User: The target is a TNase-like domain-containing protein from Bacillaceae, possibly just one domain of it, and the binder is a 64-residue minibinder.

Target: MNGRIILAAVILTGCQSGEEEKRSYEPPFELNTYEERMEQEEVRTAVVTHIVDGDTFDAVIEGSGEERIRPYMIDAPEICHAHDPPSCKPESWGDEASRFAEETLLGETVYLEPDETPVDPYGRTLAYVYLEDGTMYQELLLALGFAEMNVYPPDDRYERELNEVEQKAKELKIGMWE

Starting design: MDLKEEFEKAREKMRERFQARIKVLNNPKLSPEFREEIIKAIMRHLEEFLEDFEEEAKKEEKKQ

Modelled complex:
């Protein structure tokens, strides 16, 4: 009896863990998927190689090399970096957003869709960032309360969709909205 | 402050970050050319880490 119960629990736990390992956080409600957009010609394939913080990361773009990526339309809380002065004070939820980025993006393939402005004034590549399962990274950040809307027209293709996600997170008091 | 405990935390965090980066090379969808671009980026990040580590060691020597 004891040996059968232990073996059954290990097998079931292993299967469940294997299927859920890709997501360290579960979104609290259903999100949009963007499979059709991910197949558009202007979408570039990249692999994430370094996390700066929740809304900034480095990725090697196939055929172009490594670039610093900034997702459109969101702003994650700031963290203190290694080179910041000791007086640096991180914003609430900044470490959580950064950890989510590491667990979700680092070492993963992502798909980068441009809007009207492909590069910001600081030389960062702007993108809507899609995971392999069709989920938009901006939607995940908003749904978990790890970012807020930050829109700069004309780079606003998904403003309605992202506003709806942020509003749900606020109503449910998720993450920074608690 | 426990310096041994802080050192072990830093070492473990760095191991996890490099393991995550190396994990990307197991992706079967990578072309050989794309894989080489990724390896170059990983090597550059490692070089930057080693330079930062050497600078911190020099600071600790000055503290005596």
């Amino acid at each position: 009896m004891n040996g059968r119960i232990i073996l059954a629990a290990v097998i079931l736990t292993g299967c469940q863990s294997g299927e859920e390992e890709k997501r360290s956080y579960e979104p609290p409600f259903e999100l949009n998927t963007y499979e059709e957009r991910m197949e558009q010609e202007e979408v570039r394939t990249a692999v994430v190689t370094h996390i700066v913080d929740g809304d900034t990361f480095d990725a090697v773009i196939e055929g172009s090399g490594e670039e610093r990526i900034r997702p459109y339309m969101i702003d994650a809380p700031e963290i203190c970096h290694a080179h910041d002065p000791p007086s640096c004070k991180p914003e609430s939820w900044g470490d959580e957003a950064s950890r989510f980025a590491e667990e979700t993006l680092l070492g993963e393939t992502v798909y980068l869709e441009p809007d009207e402005t492909p590069v910001d004034p600081y030389g960062r590549t702007l993108a809507y960032v899609y995971l392999e399962d069709g989920t938009m990274y901006q939607e995940l950040l908003l749904a978990l309360g790890f970012a807020e809307m930050n829109v700069y027209p004309p780079d606003d293709r998904y403003e309605r969709e992202l506003n709806e996600v942020e509003q749900k997170a606020k109503e449910l008091k998720i993450g920074m909205w608690e | 402050m426990d310096l041994k405990e802080e050192f072990e935390k830093a070492r473990e965090k760095m191991r996890e970050r490099f393991q995550a980066r190396i994990k990307v090379l197991n992706n079967p969808k990578l072309s050989p050319e794309f894989r080489e671009e990724i390896i170059k980026a990983i090597m550059r990040h490692l070089e930057e880490f080693l330079e930062d580590f050497e600078e911190e060691a020099k600071k600790e020597e000055k503290k005596q």

How does the binder sit?

Model: All structures and binding outcomes here are computational estimates, and none has been measured. The binder lays two helices across the target's strands and adjoining loops. From helix 1, Ala20 touches the target's Leu106, Arg21 hydrogen-bonds to Thr49 and His50, Lys23 pairs with Glu108, and Val24 meets Val47. From helix 2, Phe34 and Ile38 cover the target's Val47 and Val60, while Arg44 and His45 reach its Glu66.

User: The binder's Ala41, in helix 2, rests against the target's Thr49. With A41K, is binding tightened or loosened?

Model: Loosened, by the look of the prediction. The mutant has no reliable placement on the target. A long, charged lysine probably cannot fit where a methyl group sits.

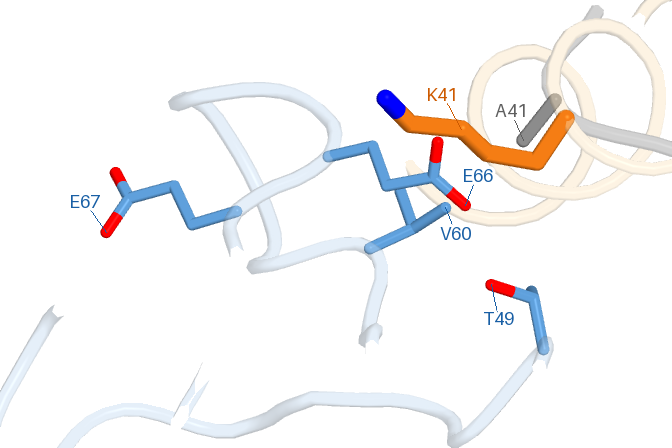
A41K laid onto the earlier pose near the target's Thr49, Val60 and Glu66, with the old side chain gray, the new one orange and target residues blue. Only one of the repeated predictions is pictured each time, with dashes for its possible hydrogen bonds; the text counts only contacts that most of the models share.

User: Phe34, also in helix 2, lies against the target's Ala46, Val47, Val60, Ile61 and Glu62. Relative to the running best, is F34R a tighter or a looser binder?

Model: Looser, as modelled, with no dependable pose. Arginine might pair with the target's Glu62, but the patch is largely nonpolar and likely suits an aromatic ring better.

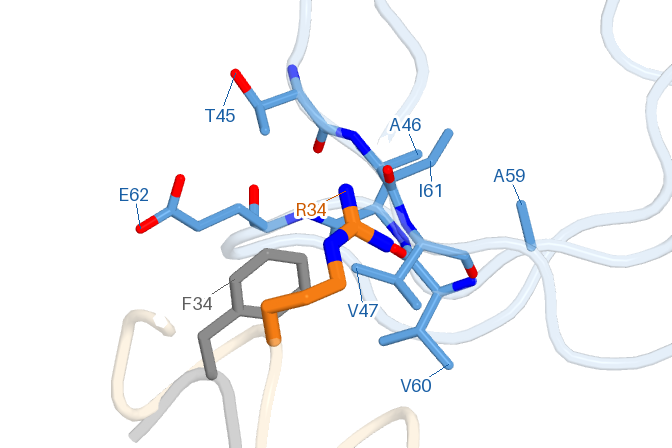
F34R laid onto the earlier pose, with the target's Val47, Val60 and Glu62.

User: Tell me plainly whether A20R/R21E/F34A helps or harms binding. Ala20 and Arg21 touch the target's Leu106, Arg21 also bonds to His50 and the Thr49 backbone, and Phe34 covers the valine patch.

Model: It is predicted to harm, and the docking becomes uncertain. Crowding at position 20, reversed charge at 21 and the missing ring at 34 could each contribute.

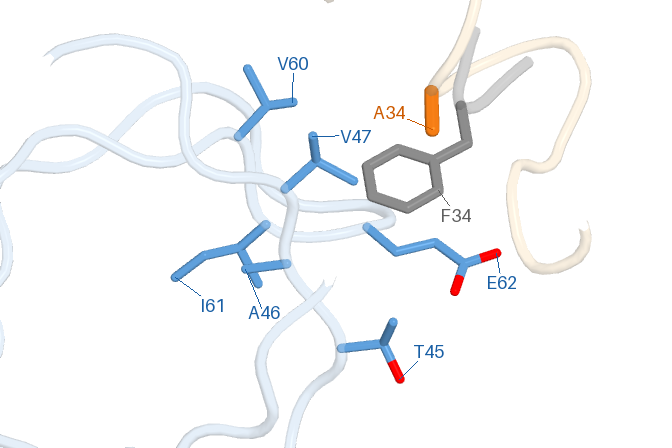
F34A from this mutant, laid onto the earlier pose beside the target's Val47, Val60 and Ile61.

User: I'm thinking about F34E, again replacing the ring over the target's Val47 and Val60. Worth it?

Model: Probably not; binding is predicted to fall, and no trustworthy pose emerges. With both charges faring poorly here, the likely cost is the lost hydrophobic cover.

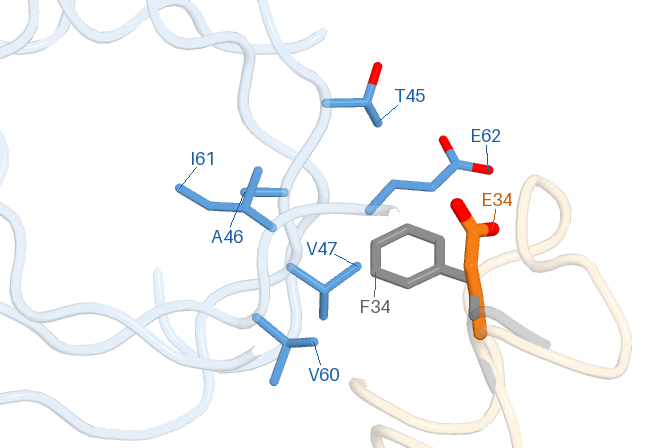
F34E laid onto the earlier pose, with the target's Val47, Val60 and Glu62.

User: Ile38, a helical turn along, contacts those same target valines. Does I38F tighten or loosen binding?

Model: It loosens it in the prediction, leaving the binder's position unresolved. Hydrophobicity alone seems insufficient, since a rigid ring may be too bulky for the space isoleucine fills.

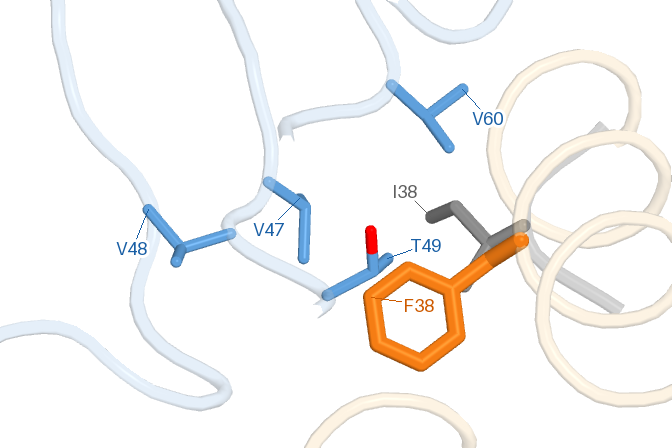
I38F laid onto the earlier pose, near the target's Val47, Thr49 and Val60.

User: His45, in helix 2, leans on the target's Thr49 and His50 and hydrogen-bonds to Glu66. Is H45Q tighter or looser?

Model: Looser, by computation, and without a convincing bound arrangement. Glutamine can form hydrogen bonds, but perhaps cannot replace a flat ring that packs and bonds at once. The starting design remains the running best.

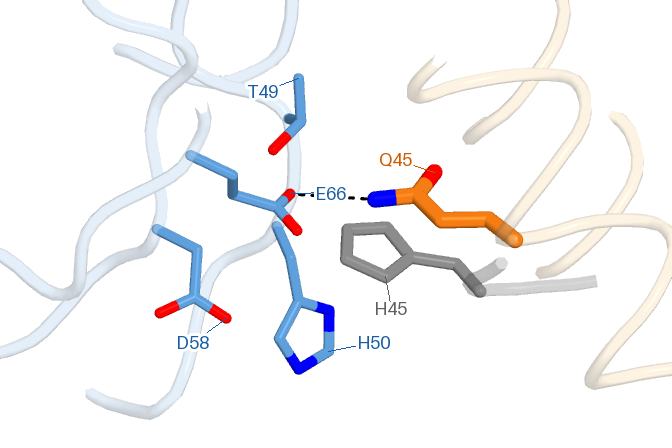
H45Q with the target's Thr49, His50, Asp58 and Glu66.

User: Arg11, in helix 1, makes no lasting contact with the target. Does R11E help or harm?

Model: It helps greatly in the prediction, and becomes the running best. Glu11 makes no steady contact either, but the pose shifts. The binder's Glu12 and Glu16 reach the target's Ala82, and Arg21 settles against His50 while losing its Thr49 backbone bond. Val24 and Ile38 leave the target's Val47. These contacts don't readily explain so large a gain.

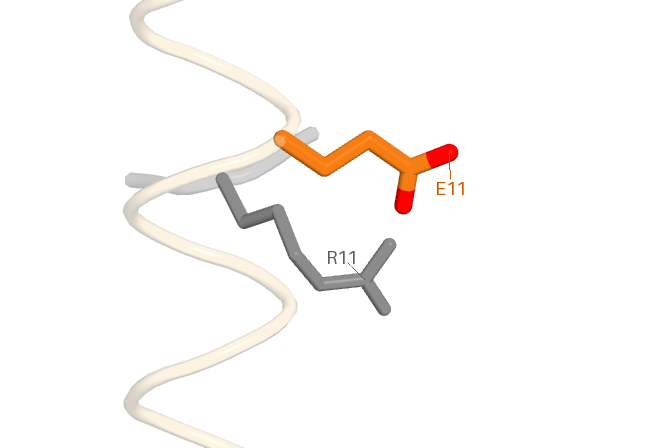
R11E with the old binder laid onto the new pose, and no target residue close enough to draw.

User: Is E12D/A20G/V24I worth adding? In helix 1, Glu12 now touches the target's Ala82, Ala20 meets His50 and Leu106, and Val24 meets Thr49, Leu106 and Gly107.

Model: Probably not; a large fall in binding is predicted. Asp12 loses steady contact, Gly20 only grazes the target's Thr49 and Leu106, and Ile24 keeps valine's partners. The binder's Glu16 picks up the target's His81. Glycine removes a packing methyl and tends to destabilize helices, but no substitution is isolated here.

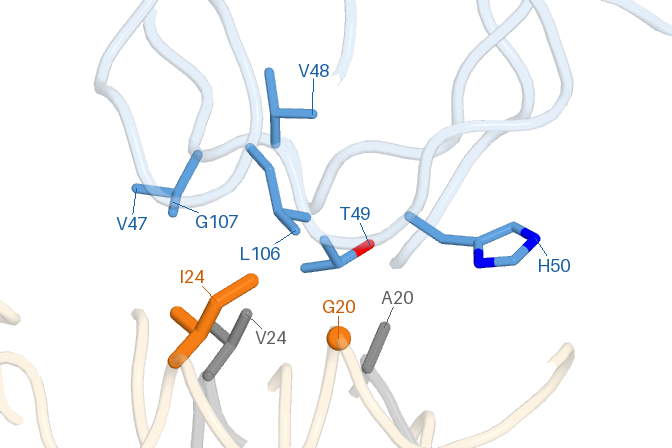
V24I and A20G with the target's Thr49, His50, Leu106 and Gly107.

User: Glu16, in helix 1, touches the target's Ala82, bonds to its backbone, and links to His50 through its own backbone. With E16M, is binding tightened or loosened?

Model: Tightened, by the look of the model, so E16M joins R11E in the running best. The pose shifts, and Met16 lies along the target's helical Glu102 and Glu103. The binder's Lys13 and Arg17 gain salt bridges to Glu102, while Glu12 leaves the target's Ala82 and Arg21 stops packing against Thr49 and His50. Methionine plausibly rests on the glutamates' hydrocarbon stems, where another acid would be repelled.

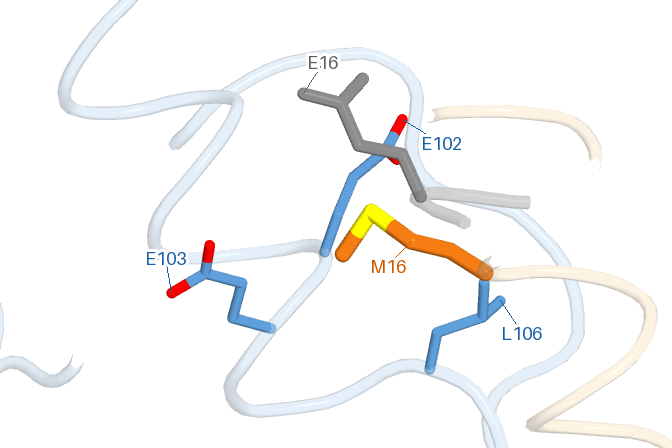
E16M with the old binder laid onto the new pose, beside the target's Glu102, Glu103 and Leu106.

User: Glu37, in helix 2, now rests on the target's Val60. Relative to the running best, is E37A tighter or looser?

Model: Much looser, as predicted. Ala37 hardly reaches Val60, and the binder shifts. Its Arg21 gains the target's Thr49, His50 and Asp58, but Lys13 loses its salt bridge and Met16 loses both glutamates. Glu37 may help set the pose of the whole binder.

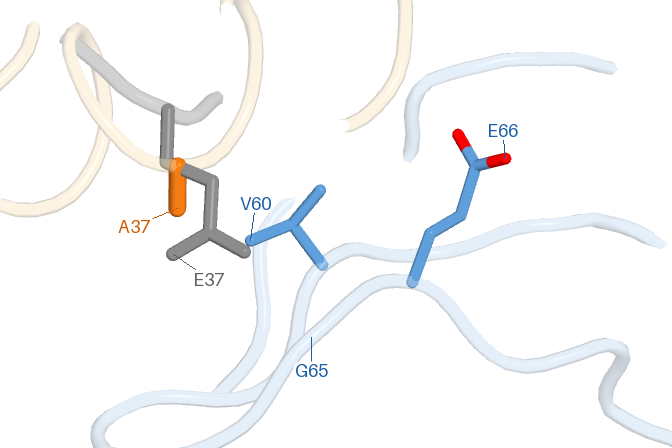
E37A with the target's Val60, Gly65 and Glu66.

User: Met16 lies along the target's Glu102 and Glu103. Plainly, does M16Q help or harm?

Model: It harms predicted binding badly. Gln16 finds no steady partner and the pose moves. Phe34 gains the target's Thr45 and Ala46, but the Lys13 bridge to Glu102 and the Lys23 packing against Glu108 disappear. Glutamine is neutral and similar in length, so methionine's advantage probably involves its nonpolar character as well as its lack of charge.

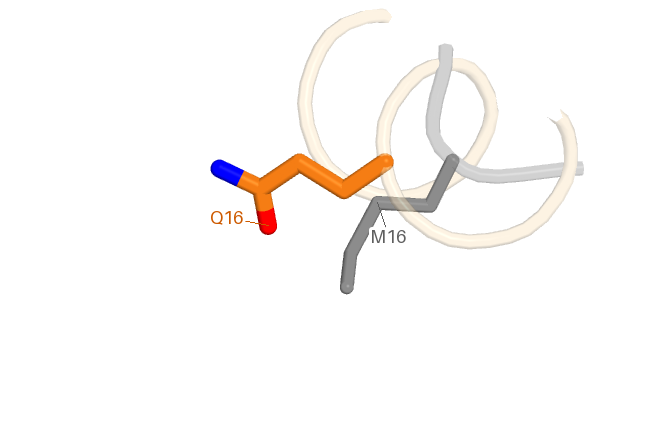
M16Q with the old binder laid onto the new pose, and no target residue near enough to show.

User: What about E37F, in place of the glutamate resting on the target's Val60? Worth it?

Model: Probably not; binding is expected to drop sharply. Phe37 still touches Val60, but Lys23 stops packing against the target's Glu108, and His45 against Glu66. Since both a small and a large nonpolar residue fare poorly, glutamate's charge or flexibility may matter, though the contacts don't show how.

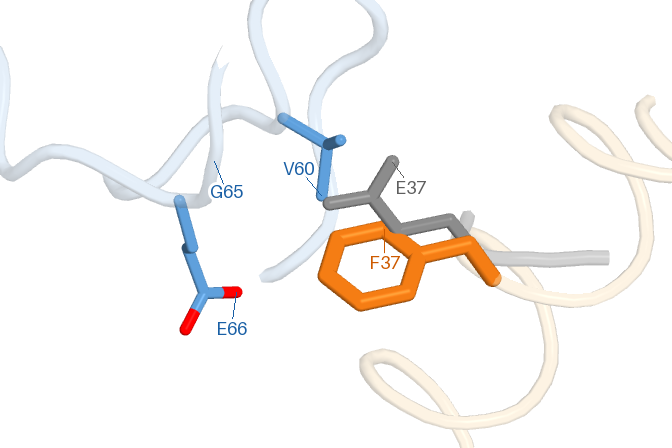
E37F with the target's Val60, Gly65 and Glu66.

User: Met16 touches the target's Glu102 and Glu103, Lys23 lies against Glu108 and salt-bridges to it, and Leu30, in the binder's loop, skims Val47. Does M16I/K23R/L30M tighten or loosen binding?

Model: It loosens it considerably in the model. Ile16 keeps only the target's Glu102, Arg23 retains the salt bridge and bonds to the Leu106 backbone, and Met30 settles on Val47. These reasonable-looking contacts don't explain the loss or single out a cause.

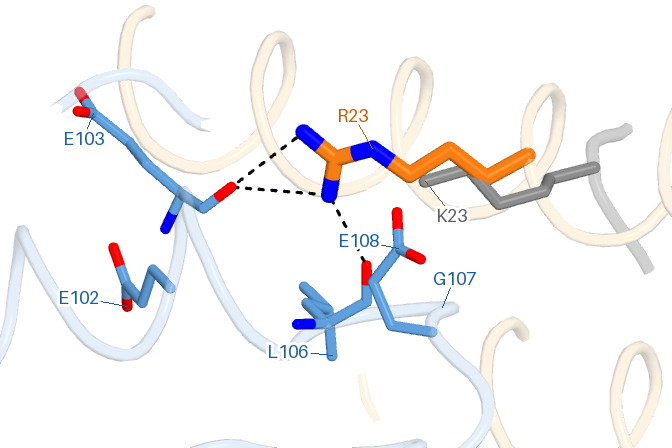
K23R from this mutant, with the target's Leu106, Gly107 and Glu108.

User: In helix 1, Arg17 pairs with the target's Glu102 and touches Leu106, while Ile22 has no steady contact. In helix 2, Arg44 pairs with Glu66. Is R17Y/I22Q/R44F tighter or looser?

Model: Tighter, by prediction, and all three substitutions enter the running best. Tyr17 hydrogen-bonds to the target's His50, while Gln22 and Phe44 have no steady partners. Lys23 gains the target's Gly107, Val24 eases off it, and Met16 leaves Glu103. The tyrosine bond is a plausible contributor, but the credit belongs to the set, which evidently can spare the arginines' salt bridges.

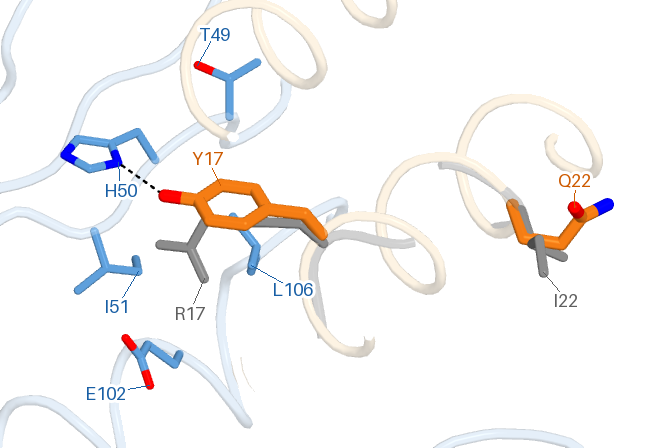
R17Y and I22Q with the target's His50, Glu102 and Leu106.

User: Met14, in helix 1, has no regular contact with the target. Does M14T help or harm?

Model: Neither, really; predicted binding is about the same, and the running best keeps Met14. Thr14 just brushes the target's Val10, Ile11 and Gly14. Met16 regains the target's Glu103 and Tyr17 meets Leu106, but Lys23 leaves Gly107 and the binder's Glu12 comes near the like-charged Glu103. These changes may cancel.

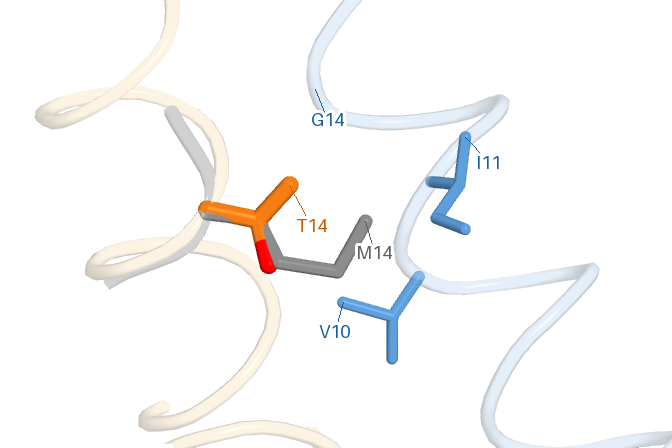
M14T with the old binder laid onto the new pose, near the target's Val10, Ile11 and Gly14.

User: I'm thinking about Y17R/A20F/L30M. Tyr17 bonds to the target's His50, Ala20 sits on Leu106, and Leu30 skims Val47. Worth it?

Model: Probably not; a steep loss of binding is predicted. Arg17 and Met30 make only glancing contacts. Phe20 spreads over the target's Val47, Val48, Thr49, Leu106 and Gly107, but the pose shifts and Lys23 loses its backbone bond to Leu106 and its packing against Gly107 and Glu108. The ring may wedge helix 1 out of place, though the other substitutions could share the blame.

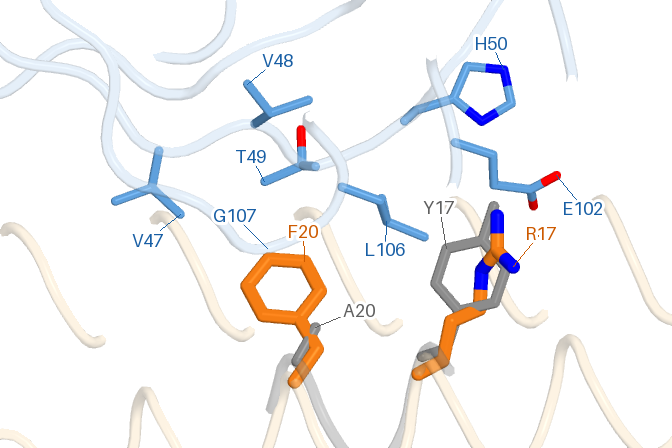
A20F and Y17R with the old binder laid onto the new pose, near the target's Thr49, His50 and Leu106.

User: Val24, in helix 1, now only grazes the target's Val47 and Gly107. With V24L, is binding tightened or loosened?

Model: Loosened, going by the prediction. Leu24 makes the same faint contacts. Tyr17 gains the target's Leu106, but Glu12 approaches the like-charged Glu103, and Lys23 again loses its Leu106 backbone bond and its packing against Gly107 and Glu108. The longer side chain may disturb its neighbor without adding anything itself.

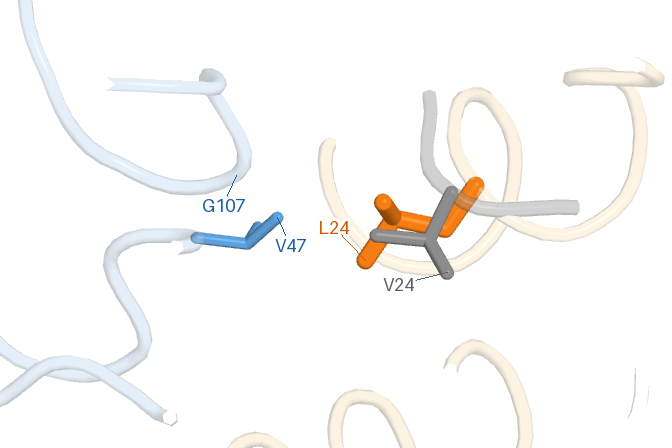
V24L with the old binder laid onto the new pose, beside the target's Val47 and Gly107.

User: Which design comes out best overall?

Model: The one carrying R11E/E16M/R17Y/I22Q/R44F. Its interface is confidently modelled, and it is predicted to bind far better than the starting design.

Final design: MDLKEEFEKAEEKMRMYFQARQKVLNNPKLSPEFREEIIKAIMFHLEEFLEDFEEEAKKEEKKQ

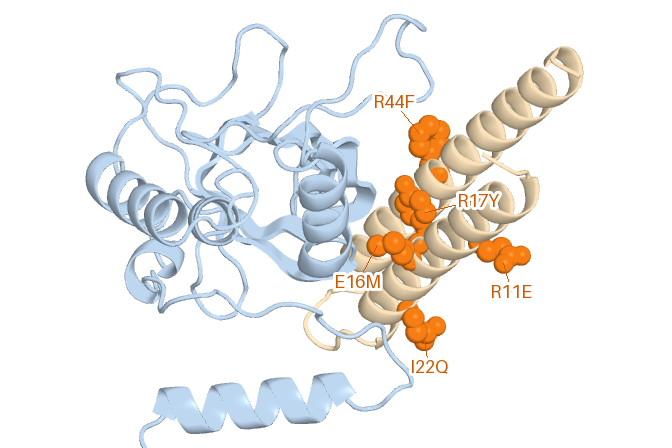
The whole final complex, with the target pale blue, the binder pale orange and the side chains that differ from the start as orange spheres.

User: So what does this target want from a binder?

Model: On helix 2, the predictions favor closely fitted nonpolar cover, with aromatic Phe34 and branched Ile38 over the target's Val47 and Val60, and small Ala41 beside Ile42 on its Thr49. They also favor polar residues alongside, with Glu37 against the target's Val60 and His45 bonding to its Glu66.

On helix 1, they favor nonpolar Met16 against the target's Glu102. The best design also has Lys13 pairing with Glu102, Tyr17 bonding to His50, Ala20 on Leu106 and Lys23 holding the stretch from Leu106 to Glu108, although none of these four is tested alone. Glu11 is strongly favored without touching the target, for reasons that remain unclear.

The predictions argue against charge at binder position 34, lysine at 41, larger replacements at 24 and 38, glutamine at 16 or 45, and alanine or phenylalanine at 37. Every mutant that replaces Ala20 also fares worse, though always with other substitutions present. Extra contact at one position is not favored when it comes with lost contacts elsewhere, particularly those of Lys23.